The target is a MazG-like family protein from Carboxydocella, possibly a single domain of it. The binding site is a largely helical surface that mixes hydrophobic and charged side chains.

Target sequence: MNKEDLLNETMASLAEYLPKLIAGCQKIAEQFHTADEASAMQLLPAAIEGLEWVITAVSELQKFGLLTEIDPSKLTMHFSELESALANRDYILLGDLLEYEIVPVLEEWLDN

Starting nanobody: QVQLQESGGGLVQPGGSLRLSCAASGRTVSNSSMSWFRQAPGKEREFVAVATWLTHSAFYADSVQGRFTVSRDDAKNTVYLQMNSLKPEDTAVYYCAILENRFGDFFDYYWGQGTQVTVSA

In silico complex, binder last:
């Protein structure tokens, strides 16, 4: 696979996946906000995996001059907040972080 | 296709420790989060811990926070779960998991066969 094909495949995958990740984060946030923490915790690892993948995909594309208006640090800055909120069992904050901090960043990336 | 092989389970007294391993083959897992789930008899499978690949973060279920530690050795394609201060309620089959299709269904994990952990006086 040549370099241009790999870049195009990564761009297409990112565009396809972002809506799924957004919907997943919104579902998890609703579960935390409605005290369905067991269900939220079952899904949270997949959301974290997805967040790391989109950060990496954007960062890799940027090495080749693509998506230069996107700032991956807008997502990475929230990982320590998620860790702390979970360790403190602050499920309302977990839901807030997902819905009001993370989802808007992902939506901005999707529109770009 | 990926194969996950868990090991390290066994019978242990309350308060004891076990270290589980999960070796992956057929796929490099250095770009995948590696997770542990468990299933007690008559219960649904539940999340235990995840070791992230990018940020090197670890997240734990409430019931194991402070007692269990997840780690990974990407060179060996392996994830570990150190379980300390074991309790009878930790008795379960422990499953290693990774995302089966990164771009498929958001919640679609590939599962190992599991390793039995029994905590009994």

Numbering runs sequentially along each chain, not by an antibody scheme. All structures and binding effects here come from computation, not experiment. Each variant is compared with the parent sequence, the best design so far. Substitutions are always in the nanobody, as are all residues not identified as the target's.

What happens with S33I in CDR1 and F103H in CDR3?

Prediction: The pair is predicted to diminish binding greatly. In the parent sequence, Ser33 hydrogen-bonds to target Glu49, while Phe103 rests against target Ser13 and Trp53. The variant cannot be placed reliably, so its contacts are unknown, though branched isoleucine may crowd Glu49.

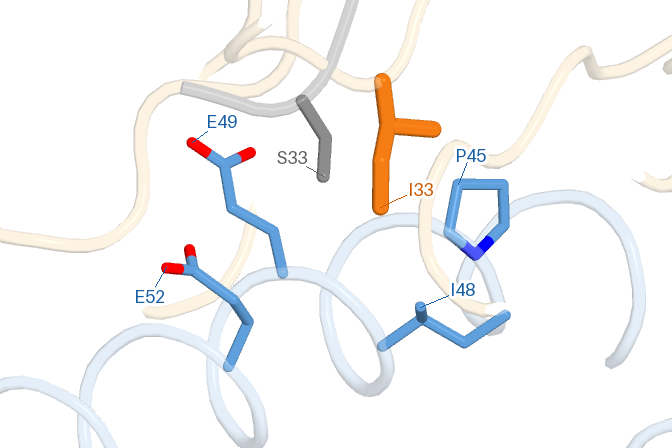
S33I near target Glu49 and Glu52, with the old side chain gray, the new one orange and target residues blue. Here and below, any dashes link polar atoms that lie close in one sampled model; the discussion ignores those that don't recur across predictions.

How does the nanobody respond to V29I, L54N and F103G?

Prediction: It is predicted to bind worse. Position 29 in CDR1 makes no lasting contact either way. In CDR2, Asn54 keeps the backbone hydrogen bond to target Glu52 but loses leucine's hydrophobic contact with target Ile55. Gly103 gives up phenylalanine's contacts, and Thr52 loses its hydrogen bond to target Glu52.

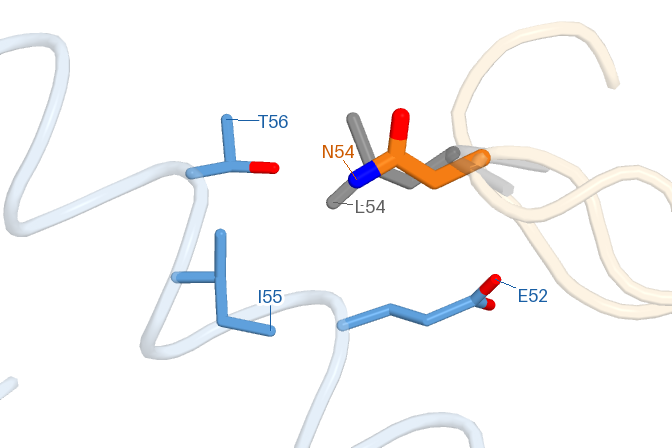
L54N beside target Glu52, Ile55 and Thr56.

What do S33A and R102D do together?

Prediction: Binding is predicted to stay about the same. Ala33 loses serine's side-chain hydrogen bond to target Glu49 but keeps the backbone one. In CDR3, Asp102 abandons arginine's salt bridge to that glutamate and its contact with target Trp53. These interactions seem dispensable, unless the substitutions offset each other.

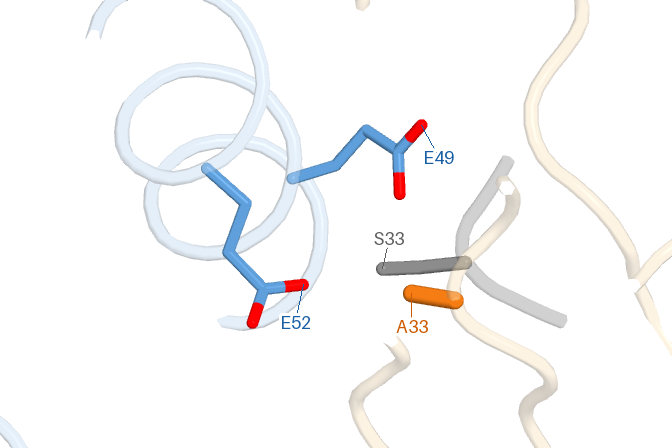
S33A beside target Glu49 and Glu52.

What follows from W53H and F59L, both in CDR2?

Prediction: The variant is predicted to bind more weakly. The nanobody's Trp53 lies against target Glu52 and Thr56, and Phe59 covers target Ile48, Leu82, Glu83 and Leu86. No dependable arrangement emerges for the variant, but leucine may fill that mostly hydrophobic patch less fully.

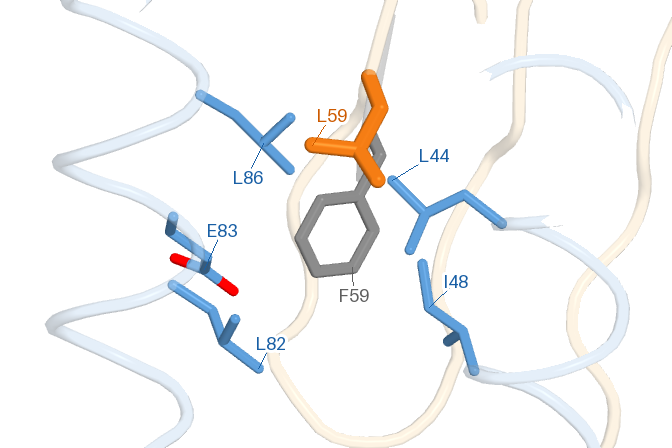
F59L among target Ile48, Leu82, Glu83 and Leu86.

How do A58T and F103G compare with the parent sequence?

Prediction: Computed binding is essentially unchanged. In CDR2, Thr58 turns a glancing contact with target Glu83 into a hydrogen bond. Gly103 loses the contacts with target Ser13, Lys20 and Trp53. Either gain and loss cancel, or the Phe103 ring contributes little.

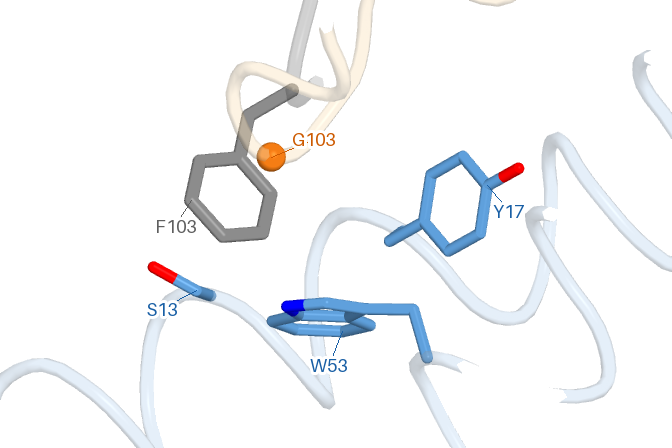
F103G near target Ser13, Tyr17 and Trp53.

What is the effect of S33K, T52F and F59M?

Prediction: They are predicted to destabilize the complex severely, and no trustworthy structure results. Ser33 and CDR2's Thr52 hydrogen-bond to target Glu49 and Glu52, respectively, and their larger replacements may not fit. Methionine also removes the ring from the hydrophobic patch around target Leu86.

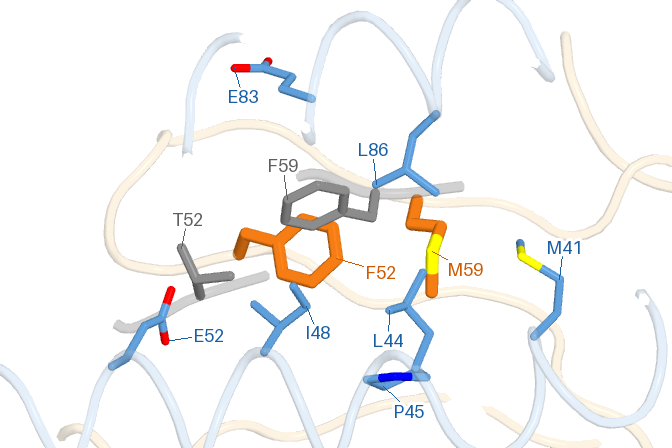
F59M and T52F near target Ile48, Glu52 and Leu86.

What about V50Y, R102N and G104L?

Prediction: This combination is computed to be highly unfavorable, with no clear binding position. Val50 in CDR2 sits against target Pro45, where tyrosine may be too large. The variant also replaces Arg102, the partner of target Glu49, and adds bulk at Gly104, whose backbone hydrogen-bonds to target Lys20.

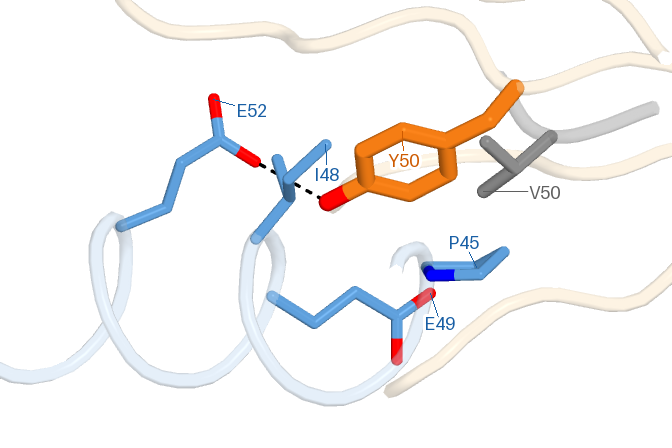
V50Y beside target Pro45, Ile48 and Glu49.

How does V50W fare alongside R102M?

Prediction: The variant is predicted to bind far worse and cannot be positioned with confidence. Methionine cannot form Arg102's salt bridge, but that loss was tolerated with aspartate. Suspicion therefore falls on tryptophan, which may overfill valine's space against target Pro45.

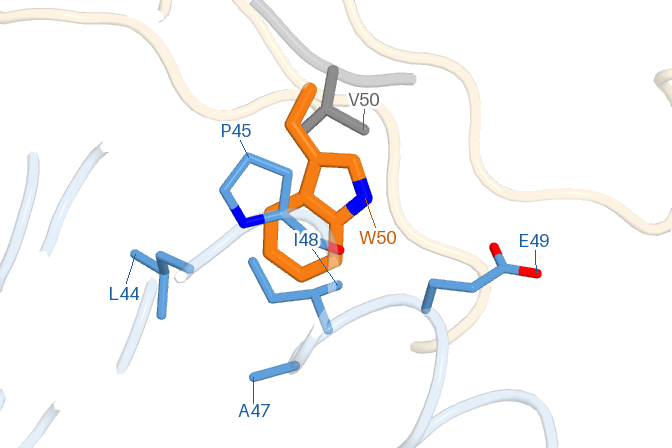
V50W near target Pro45, Ile48 and Glu49, with the variant laid onto the earlier design's pose.

What comes of L54V and N101P?

Prediction: The pair is predicted to boost binding. Val54 keeps the backbone bond and contact with target Glu52, though it loses target Ile55. In CDR3, Asn101 had no lasting partner, whereas Pro101 meets target Tyr17 and Trp53. Proline pairs well with aromatic rings and may also stiffen the loop. Phe59 additionally reaches target Phe79, although some hydrogen bonds elsewhere disappear. This variant becomes the parent sequence.

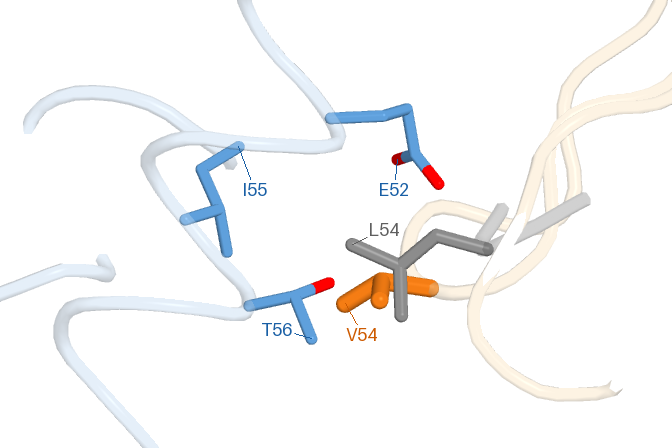
L54V beside target Glu52, Ile55 and Thr56.

What do S35Y and F59L do to the complex?

Prediction: They are predicted to destabilize it greatly, leaving its geometry uncertain. Ser35 in CDR1 only grazes target Glu49, yet may have no room to grow into a tyrosine. Leucine again takes the ring away from the hydrophobic patch, which now includes target Phe79.

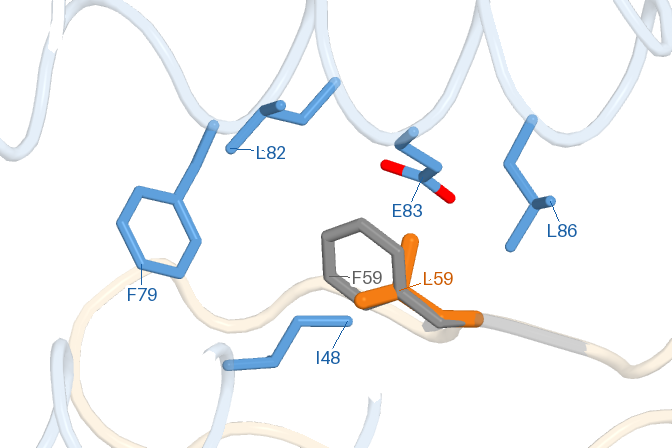
F59L among target Ile48, Phe79, Leu82 and Leu86, with the variant laid onto the earlier design's pose.

What changes with S57R and Y109F?

Prediction: The nanobody is predicted to bind more tightly. In CDR2, Ser57 only skimmed the target, while the longer, positive Arg57 reaches target Ser80 and forms a salt bridge with target Glu83. In CDR3, Phe109 settles against target Ala46 and Glu49, which tyrosine now only brushed. Either could account for the gain, and both are carried forward.

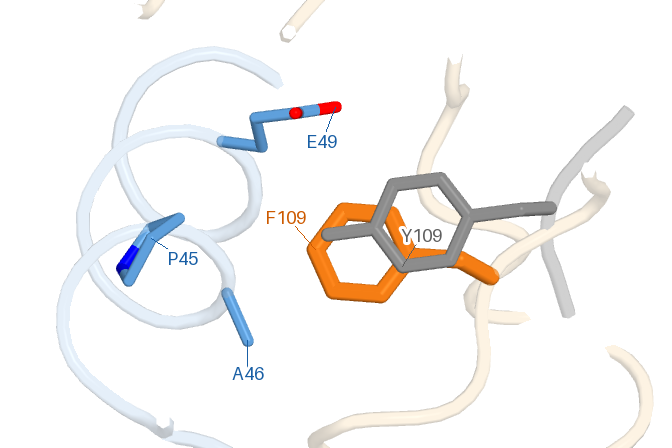
Y109F beside target Pro45, Ala46 and Glu49.

How do T52F and L99Y affect binding?

Prediction: They are predicted to diminish it sharply. Phe52 meets target Ile48 in place of Glu52. In CDR3, Tyr99 gains a hydrogen bond to target Tyr17 but loses leucine's backbone bond to target Glu49. Ser35 also loses a hydrogen bond to that glutamate, suggesting that the added bulk shifts the interface.

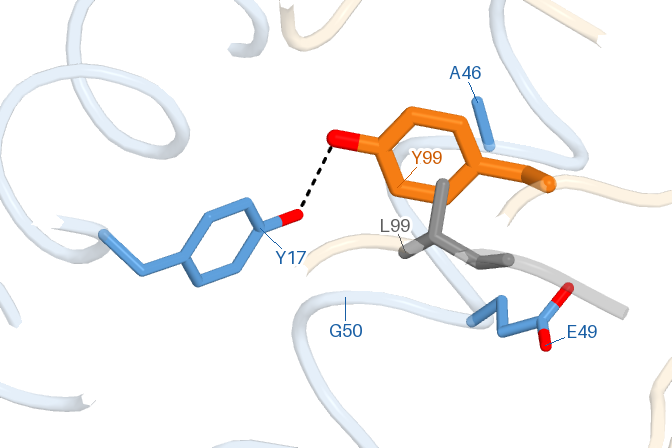
L99Y among target Tyr17, Ala46 and Glu49.

What is the result of M34I, D105N and F107W?

Prediction: The set is computed to be favorable. Position 34 in CDR1 stays marginal, and position 105 in CDR3 makes no lasting contact. Phe107 touched target Leu43 and Ala46, whereas Trp107 spreads over target Gly24, Ile28, Ala46 and Ala47. Its broader ring plausibly suits this nonpolar surface, though its effect is not isolated. All three join the parent sequence.

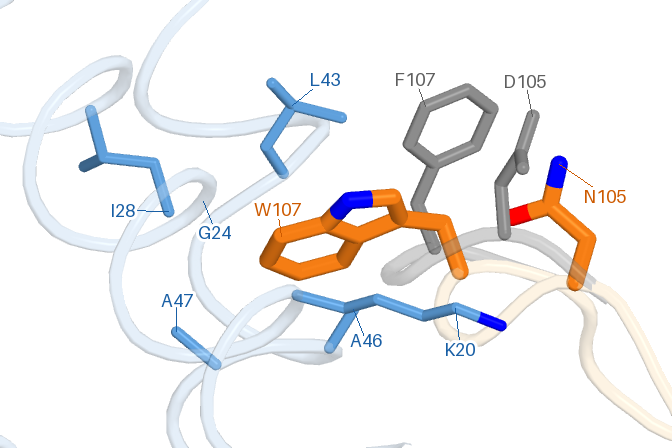
F107W and D105N near target Lys20, Gly24, Ile28 and Ala46.

What happens when S33A is paired with W53A?

Prediction: The variant is predicted to bind better. Ala33 stays against target Glu49 and Glu52 but drops serine's hydrogen bond to the latter. Ala53 keeps the backbone bond to target Glu52, by now tryptophan's only steady contact. Asn31 gains a backbone bond to target Thr56, so smaller side chains may let the loops settle closer. Both substitutions are kept.

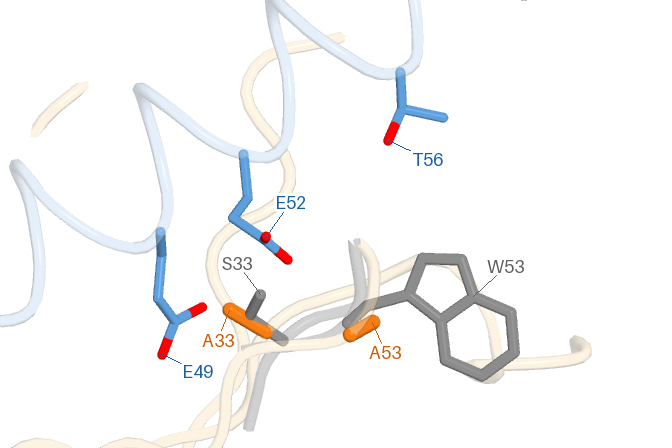
S33A and W53A near target Glu49, Glu52 and Thr56.

What do V50P and R102K bring?

Prediction: Much weaker binding is predicted, with no credible placement. Arg102 now only skirts the target, and lysine preserves its charge. Val50 contacts target Pro45 and Ile48, and proline, which lacks a backbone NH, may distort the strand there. That makes V50P the likelier cause.

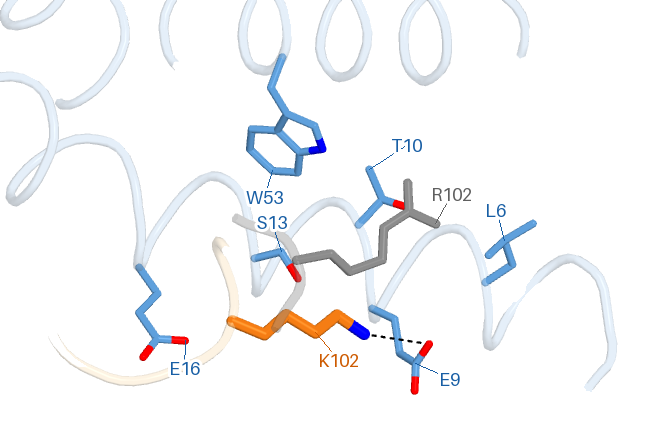
R102K near target Leu6, Thr10, Ser13 and Trp53.

How does the complex respond to V54S, G104D and N105D?

Prediction: These substitutions are predicted to destabilize it strongly. Ser54 loses valine's backbone bond and close contact with target Glu52, and Asp104 loses glycine's backbone bond to target Lys20. Position 105 still has no steady partner. Ala58, Phe59 and Asp62 also lose contacts, suggesting a wider shift.

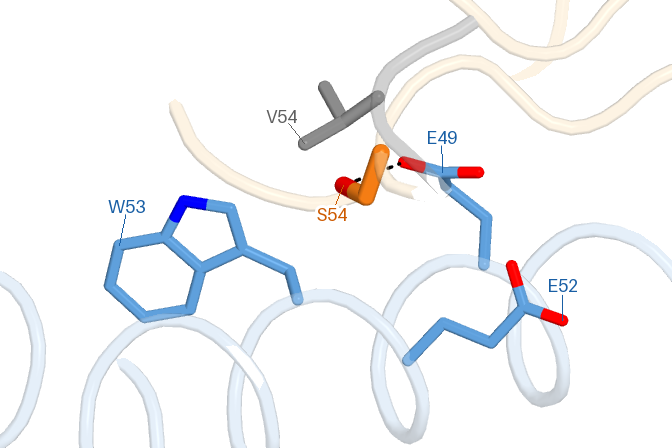
V54S near target Glu49, Glu52 and Trp53, with the old binder laid onto the new pose.

The best design carries S33A, M34I, W53A, L54V, S57R, N101P, D105N, F107W and Y109F. It is predicted to bind far better than the starting nanobody, with a confidently modelled interface.

Final nanobody: QVQLQESGGGLVQPGGSLRLSCAASGRTVSNSAISWFRQAPGKEREFVAVATAVTHRAFYADSVQGRFTVSRDDAKNTVYLQMNSLKPEDTAVYYCAILEPRFGNFWDFYWGQGTQVTVSA

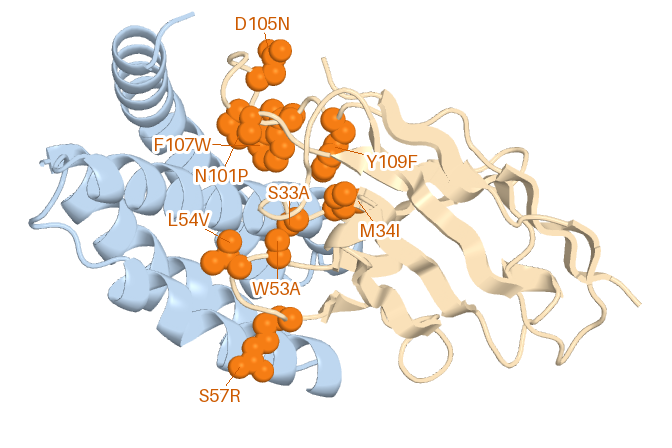
The final complex, with the target pale blue, the nanobody pale orange and side chains that differ from the start as orange spheres.

The predictions favor a binder that meets target Glu49 and Glu52 with compact residues and hydrogen bonds, many from the backbone. This means Ala33, Ser35, Thr52, Ala53, Val54, Thr55 and Leu99, with Val50 against target Pro45 and Ile48.

Aromatic rings are favored on either side: Phe59 on the patch around target Phe79, Leu82 and Leu86, and Phe106, Trp107 and Phe109 around target Ala46. Pro101 suits target Tyr17 and Trp53, and Gly104 keeps its backbone bond to target Lys20. Complementary charges pair Arg57 with target Glu83 and framework Asp62 with target Arg89.

The predictions argue against bulk at 33, 35, 50, 52, 99 and 104, proline at 50, polar side chains at 54 and loss of the ring at 59. Because every variant combines substitutions, these preferences for individual positions remain inferences.